# A nanobody against Cas2

The target was the bacterial CRISPR-associated endoribonuclease Cas2.

Target sequence: MYVIVAYDVGVERVARVLKICRKYLTWVQNSLLEGELTPAQLRRLQQELERAIDLESDTVQFYILPQASVAKRFTLGIVKNEPSQLI

Starting nanobody, numbered sequentially along the chain: EVQLVESGGGLVRAGGSLRLSCAASLRSFDDIIALYGWFRQDPGKEREFVAAITAAVGRTSYPDSVKGRFTISKDNARNAVYLQMNNLKPEDTAVYYCAVSRSWSRAAEQYYYWGQGTQVTVSS

Predicted complex (target, then binder):
Amino acid sequence: MYVIVAYDVGVERVARVLKICRKYLTWVQNSLLEGELTPAQLRRLQQELERAIDLESDTVQFYILPQASVAKRFTLGIVKNEPSQLI
Amino acid sequence: EVQLVESGGGLVRAGGSLRLSCAASLRSFDDIIALYGWFRQDPGKEREFVAAITAAVGRTSYPDSVKGRFTISKDNARNAVYLQMNNLKPEDTAVYYCAVSRSWSRAAEQYYYWGQGTQVTVSS
């Protein structure tokens, strides 16, 4: 499955959240990561993030697609990092 | 596709207790739940957050208005959540909705699937 993660977390937690996400996903730009995950990897990512966030003030959104080709993307400006399904 | 079925609402005297239940039906491996939530609503008002529990590790969250009186719990084997409501007050009277989300936000607009609601009425 292809997973896109977007987050908005407190500054004191952002480094930890990014470190967790980068274990599984490619960083695309600030607070946005994406990549191919197995169901087991997604569950592990979910567990680690649940331990790290503040439910009262943080938001983490998951977009789950059957495959990367379902997502159509346009980028304006500089492409910082490419997920593995792009060159 | 997630379906939510709520039960356990009713009429109760002030100071009493009720237990609400919500069963979720999942049919796809990509139908994941990050957060279960309970909300309540009076007619003509916005839905009010009541409780949330994270699906994987079971972290809970409550507003001050119900903290210490309400307890959310889950049964992962059944994809079910419960709301134990103790020391009920007339101001707890509302339609109670369960909801699920793929995010860890308490905000109502982040919940994608909602139950039909169950009426809770607390008499003086």
């Amino acid at each position: 499955m292809y997973v896109i993660v977007a987050y908005d977390v407190g500054v004191e937690r952002v480094a930890r959240v990014l470190k967790i996400c980068r274990k599984y996903l490619t960083w695309v730009q600030n607070s946005l990561l994406e990549g191919e995950l197995t169901p087991a990897q997604l569950r592990r990512l979910q567990q680690e993030l649940e331990r790290a966030i503040d439910l009262e003030s943080d938001t983490v959104q998951f977009y789950i697609l059957p495959q990367a080709s379902v997502a159509k993307r346009f980028t304006l400006g500089i492409v910082k990092n490419e997920p593995s399904q792009l060159i | 596709e997630v379906q939510l079925v709520e039960s356990g609402g009713g009429l109760v005297r002030a100071g009493g207790s009720l237990r609400l239940s919500c069963a979720a039906s999942l049919r796809s491996f990509d139908d994941i739940i990050a957060l279960y939530g309970w909300f309540r609503q009076d007619p003509g008002k916005e839905r009010e957050f009541v409780a949330a529990i994270t699906a994987a590790v079971g972290r809970t969250s409550y507003p001050d208005s119900v903290k210490g009186r309400f307890t959310i719990s889950k049964d992962n084997a059944r994809n079910a959540v419960y709301l134990q409501m103790n020391n009920l007050k007339p101001e707890d009277t509302a339609v109670y909705y369960c909801a699920v989300s793929r995010s860890w936000s308490r905000a109502a607009e982040q919940y994608y699937y909602w139950g039909q609601g169950t009426q809770v009425t607390v008499s003086s």

All structures and outcomes here were computed predictions, and none was confirmed by experiment.

## CDR1, CDR2 and the target helix

The first step combined p.Ile32Leu, p.Thr54Val and p.Ser61Arg in the nanobody, and it came out behind the starting design in the prediction. Ile32 in CDR1 had rested against target Leu42 and Ile64, while Thr54 in CDR2 had hydrogen-bonded to target Glu50. Ser61 had been peripheral. Valine lacks threonine's hydroxyl, a plausible cost, but the variant could not be placed reliably enough to check.

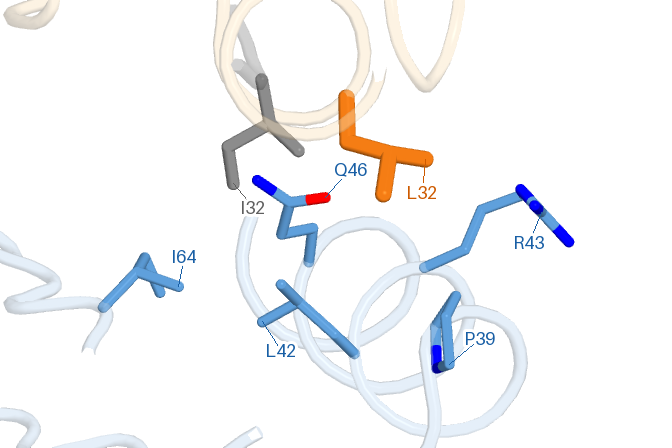
The p.Ile32Leu substitution is shown near target Leu42 and Ile64, with the old side chain gray, the new one orange and target residues blue. In every panel, a dashed line is a polar contact in that particular model; some don't hold up in repeat predictions, and the text doesn't count them.

With p.Thr54Tyr, p.Gly58Lys and p.Arg102Met, the modelled interaction got weaker. Gly58 and the CDR3 residue Arg102 had only grazed the target, whereas Thr54 had fitted against its Glu50 and Leu55. A tyrosine ring may have been too large there, although no dependable structure emerged.

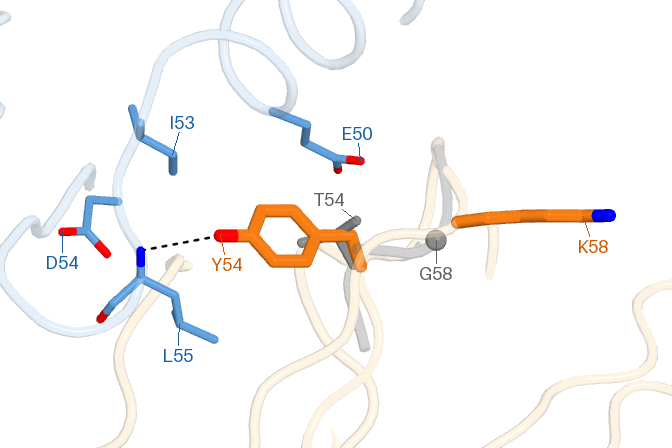
Substitutions p.Thr54Tyr and p.Gly58Lys appear beside target Glu50, Ile53 and Leu55.

A variant carrying p.Ala34Leu, p.Arg59Asn and p.Ser103Lys was predicted to bind more weakly. Arg59 in CDR2 had hydrogen-bonded to the backbone of target Glu50 and Ile53, Ser103 in CDR3 had touched target Gln61, and Ala34 had made little contact. Asparagine probably could not match arginine's reach, but the binding geometry was uncertain and no substitution could be blamed individually.

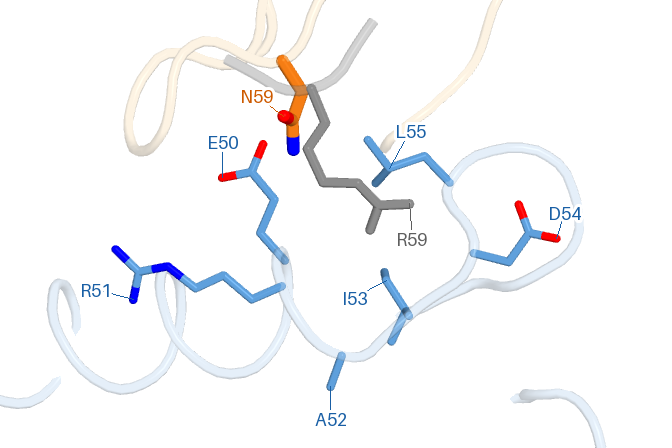
The site of p.Arg59Asn is drawn with target residues Glu50 through Leu55.

On its own, p.Thr60Tyr left the prediction essentially unchanged. Both side chains at this CDR2 position merely brushed target Leu55, so the ring found no new surface, while binder Ala56 lost its contact with target Gln47. The starting sequence remained the working design.

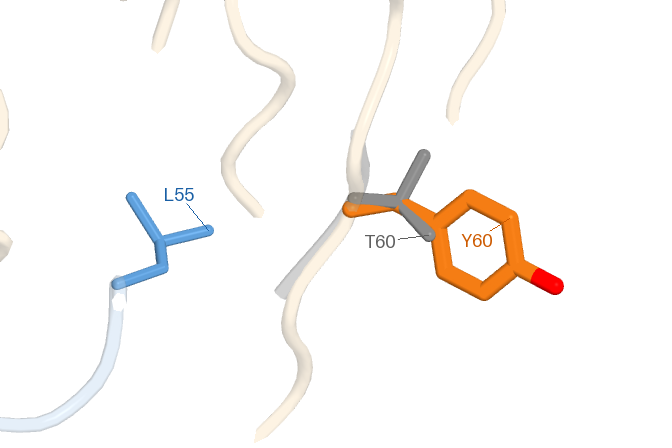
Target Leu55 is shown alongside p.Thr60Tyr.

The substitution p.Arg59Tyr came out about level in the prediction and was not kept. Tyrosine gave up arginine's hydrogen bonds to the target backbone and lay against target Glu50 and Leu55. Binder Val57 and Ser105 also lost touch with target Arg51 and Thr59, respectively. Those hydrogen bonds thus seemed dispensable, at least with a ring covering the same area.

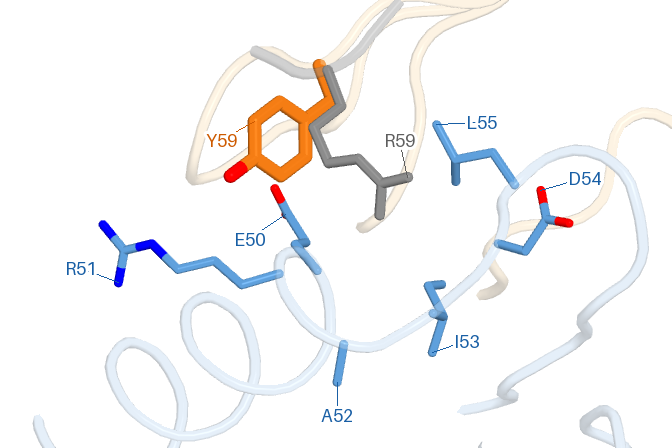
This view shows p.Arg59Tyr with target Glu50, Ile53 and Leu55.

Together, p.Ile32Phe, p.Thr54Tyr and p.Val57Glu were expected to reduce affinity. Val57 had leaned on Glu50 and Arg51 of the target helix, with its backbone hydrogen-bonded to Glu50. No trustworthy complex was obtained, but an acid next to that glutamate could have been repelled, and the Thr54 hydroxyl was again missing.

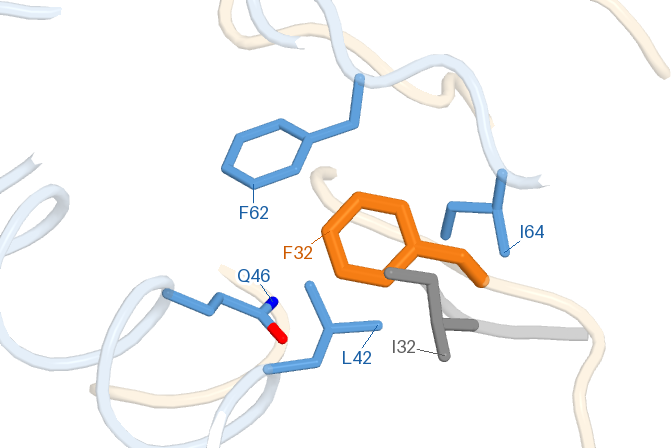
Target Leu42, Gln46, Phe62 and Ile64 are drawn around p.Ile32Phe.

## CDR3, the target strand and neighbouring contacts

For p.Ala55Tyr, p.Ser103Asp and p.Trp104Ser, the predicted effect was negative. Ala55 had been marginal, but Trp104 had sat between the target's helix and strand, against Leu49, Ile53, Val60 and Phe62 among others, pairing its backbone with Val60. Serine would presumably have left this hydrophobic patch uncovered, though the accompanying substitutions and an unreliable model kept that an inference.

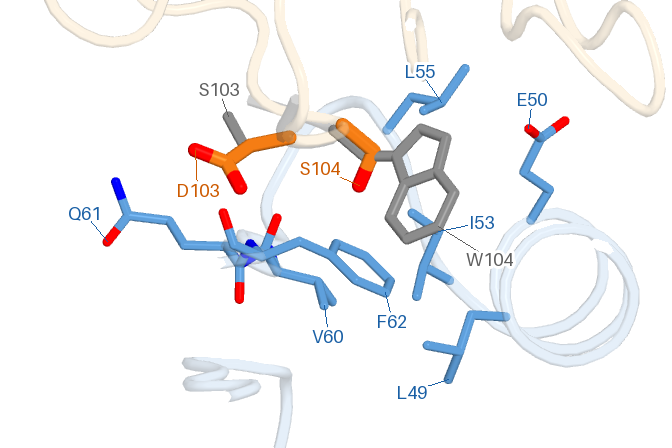
Laid onto the earlier design's pose, p.Trp104Ser and p.Ser103Asp are shown with target Leu49, Ile53, Val60, Gln61 and Phe62.

The next step introduced p.Ile33Val, p.Val57Asp and p.Thr60Asn, and the modelled interaction weakened. Ile33 had bonded to target Gln46 through its backbone, which valine could also do, and Thr60 had hardly participated. Without a credible placement, suspicion fell on another acid beside target Glu50, but neither acid at binder position 57 was tested alone.

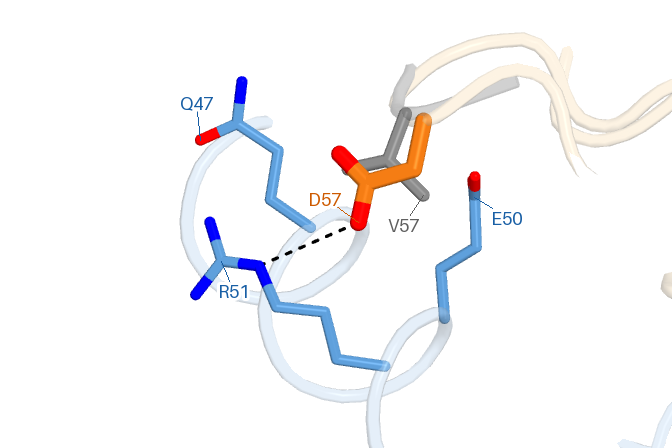
The p.Val57Asp substitution appears with target Gln47, Glu50 and Arg51.

The combination of p.Ser103Leu, p.Arg106Ser and p.Tyr112Leu came out behind in the prediction. Within CDR3, Ser103 had contacted target Gln61, Tyr112 had skimmed it, and Arg106 had formed a salt bridge with Glu56 in a target loop. Serine could not supply that charge, which may have mattered, although the new arrangement remained unresolved.

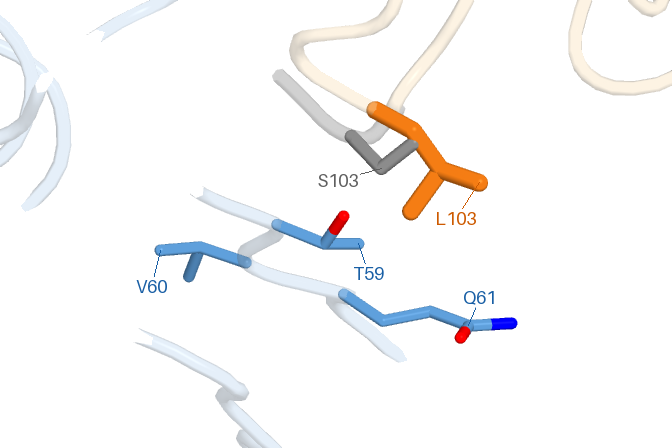
Target Thr59, Val60 and Gln61 accompany p.Ser103Leu in this view.

At the same positions, p.Ser103Asn, p.Arg106Lys and p.Tyr112Trp made no appreciable difference to predicted binding. Asn103 still met target Gln61, Lys106 preserved the salt bridge to target Glu56, and Trp112 found no consistent partner. The contrast with the preceding step suggested that a positive charge at 106 was useful. The working design was still the starting sequence.

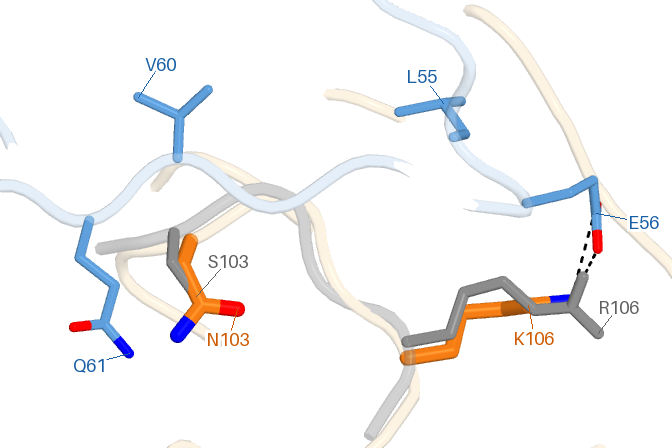
Substitutions p.Ser103Asn and p.Arg106Lys are shown with target Leu55, Glu56, Val60 and Gln61.

## The hydrophobic patch and its rim

With p.Asp30Phe, p.Ala56Val and p.Arg102Gln, the nanobody was predicted to bind more tightly. Asp30 in CDR1 had scarcely reached target Ile64, whereas phenylalanine spread over Met1, Ile64, Leu65 and Pro66, a nonpolar surface better suited to a ring than a carboxylate. Val56 kept alanine's contacts on the target helix and added packing against Arg43 and Glu50. Gln102 made a main-chain hydrogen bond with the backbone of target Phe62, while Ser105 drew away from target Thr59. Any of the gains could have contributed, and all three substitutions entered the working design.

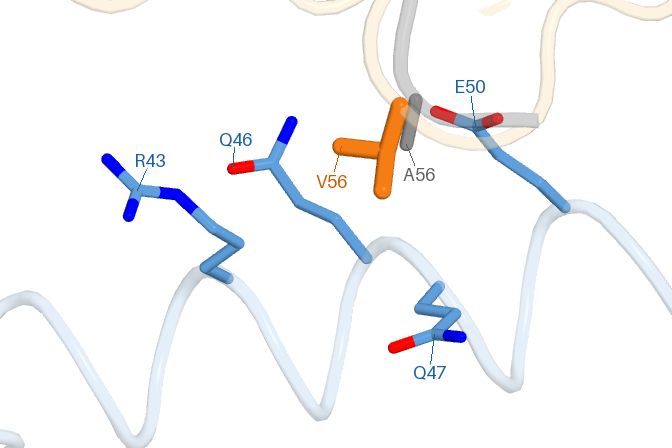
The p.Ala56Val substitution is drawn beside target Arg43, Gln46, Gln47 and Glu50.

Next came p.Trp104Leu, which was expected to enhance affinity greatly and was carried forward. Leucine gave up tryptophan's contacts with target Gln46 and Leu55 but kept those with Leu49, Glu50, Ile53, Val60 and Phe62, along with the backbone pairing to Val60. Binder Ala34 now reached target Phe62, and Ser105 regained target Thr59. The smaller side chain probably covered the essential hydrophobic surface while letting neighbouring loops settle closer. Serine, tried earlier, was smaller too but offered almost no nonpolar bulk.

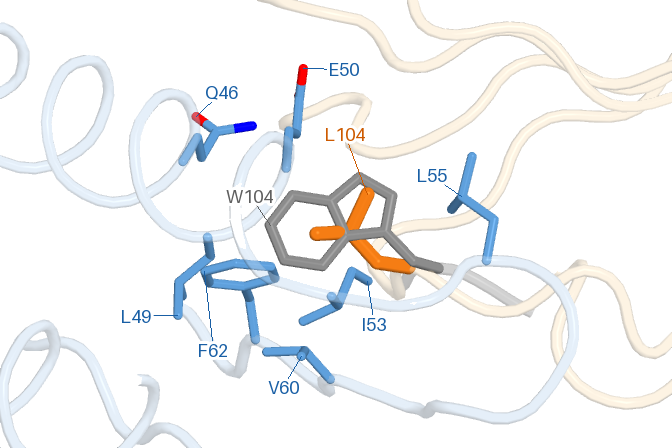
Target Leu49, Ile53, Leu55, Val60 and Phe62 are shown around p.Trp104Leu.

Tried alone in this background, p.Ile32Phe had a neutral predicted effect and was not retained. Isoleucine already touched target Leu42, Phe62 and Ile64, and phenylalanine added only Gln46. Either hydrophobic side chain apparently served this part of CDR1.

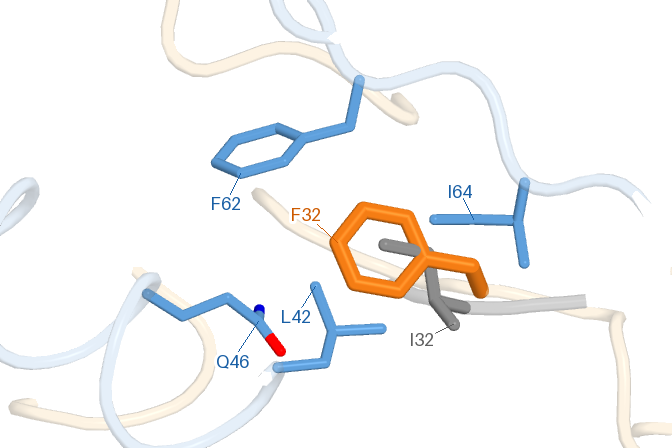
Here p.Ile32Phe appears among target Leu42, Gln46, Phe62 and Ile64.

The step comprising p.Ile33Pro, p.Ala34Ile and p.Gln110Tyr came out ahead in the prediction and became the working design. Pro33 lost the backbone hydrogen bond to target Gln46, but the larger Ile34 contacted both Gln46 and Phe62. In CDR3, Tyr110 exchanged a hydrogen bond to target Gln61 for packing against Thr59. Binder Gln102 and Ser103 gained hydrogen bonds to the target strand and Ser61 met target Leu55, while Ile32 and Val56 shed some packing. Better filling between helix and strand, or a stiffer CDR1, might have helped, but the contributions were not separated.

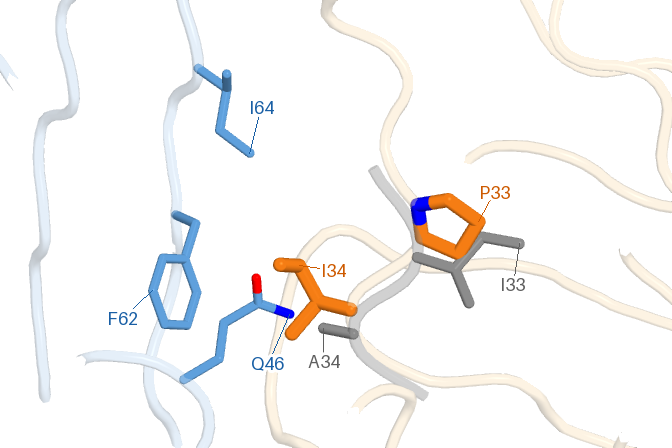
Substitutions p.Ala34Ile and p.Ile33Pro are drawn with target Gln46, Phe62 and Ile64.

## Polar contacts along CDR2 and CDR3

After p.Val56His, p.Gln102Ser and p.Arg106His, the modelled interaction got much weaker. His56 actually made more contact with the target helix, including a hydrogen bond to Gln46, and binder Ser61 gained one to target Glu56. However, Ser102 lost the backbone hydrogen bonds to target Gln61 and Phe62, and Tyr112 lost its bond to Gln61. His106, probably uncharged, bonded to the backbone of target Glu56 in place of the salt bridge. The CDR3 losses plausibly outweighed the gains, though His56 could not be cleared.

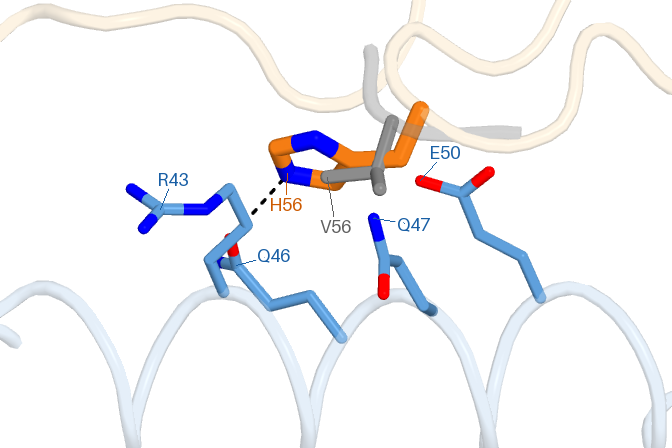
The site of p.Val56His is shown with target Arg43, Gln46, Gln47 and Glu50.

Predicted binding held steady with p.Ser101Gly, which was not adopted. Neither residue at this CDR3 position consistently touched Cas2. Binder Tyr110 gained contact with target Gln61, while Gln102 and Tyr112 lost hydrogen bonds to it and Ser103 lost its bond to target Val60. The contacts did not readily explain the even result.

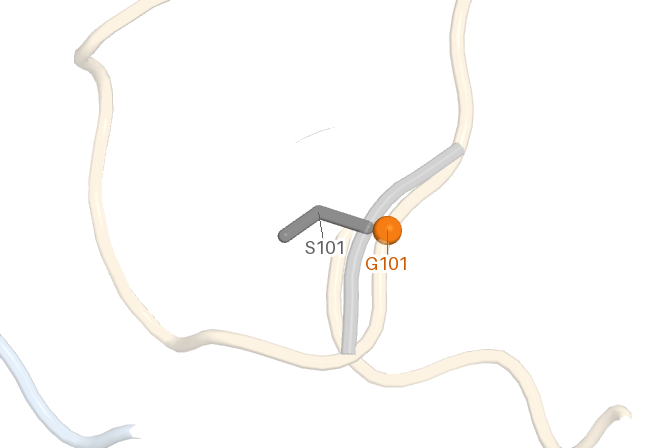
The p.Ser101Gly substitution is shown with no target residue near enough to draw.

For p.Ser61Asn, the prediction was about the same, and the working design stood. Asparagine lay against target Leu55 as serine had. Binder Leu35 and the Arg106 backbone also engaged Leu55, while Tyr112 lost its hydrogen bond to target Gln61, changes that may have offset each other.

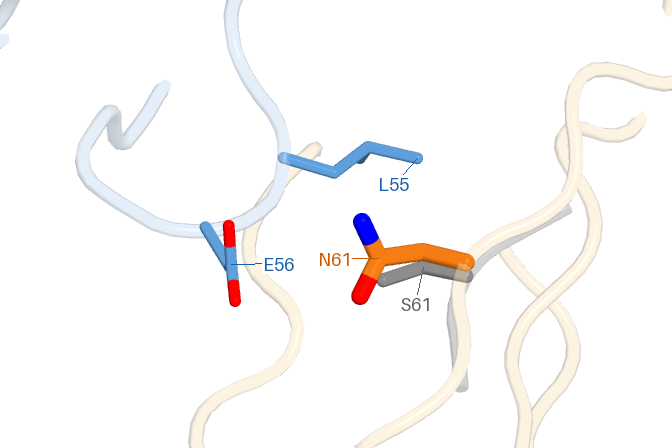
Target Leu55 and Glu56 are drawn beside p.Ser61Asn.

## The whole interface

The best design carried p.Asp30Phe, p.Ile33Pro, p.Ala34Ile, p.Ala56Val, p.Arg102Gln, p.Trp104Leu and p.Gln110Tyr, and it came out far ahead of the start in the prediction.

Final sequence: EVQLVESGGGLVRAGGSLRLSCAASLRSFFDIPILYGWFRQDPGKEREFVAAITAVVGRTSYPDSVKGRFTISKDNARNAVYLQMNNLKPEDTAVYYCAVSQSLSRAAEYYYYWGQGTQVTVSS

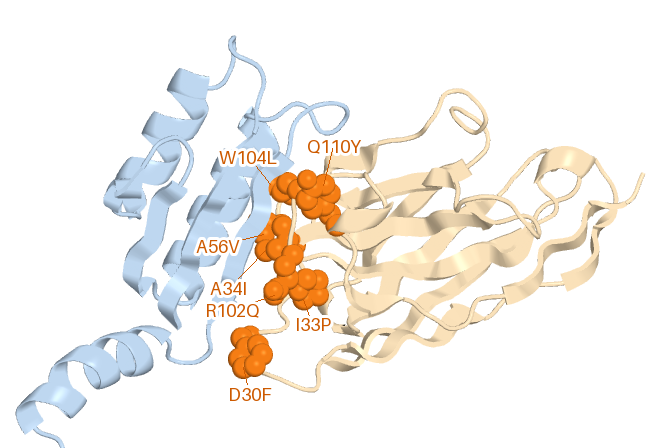
The final complex is shown with the target pale blue, the binder pale orange and side chains that differ from the start as orange spheres.

The predictions favored a binder that fitted nonpolar side chains between the target's helix and strand. The clearest preference was for leucine over tryptophan at binder position 104, facing target Leu49, Ile53, Val60 and Phe62. Grouped substitutions also supported an aromatic residue at 30 over target Ile64 to Pro66, branched hydrophobic residues at 34 and 56, and tyrosine at 110. Position 32 accepted isoleucine or phenylalanine.

Around that core, the favored models held target Glu50 with the Thr54 hydroxyl and the CDR2 backbone, paired the backbone of binder residues 102 and 104 with the target strand, and met target Glu56 with arginine or lysine at 106. The changes to avoid, each inferred from combined substitutions, were acids at binder position 57, valine or tyrosine at 54, a small polar residue at 104, and loss of the charge at 106. Enlarging the peripheral residues 60 or 61 brought no predicted benefit.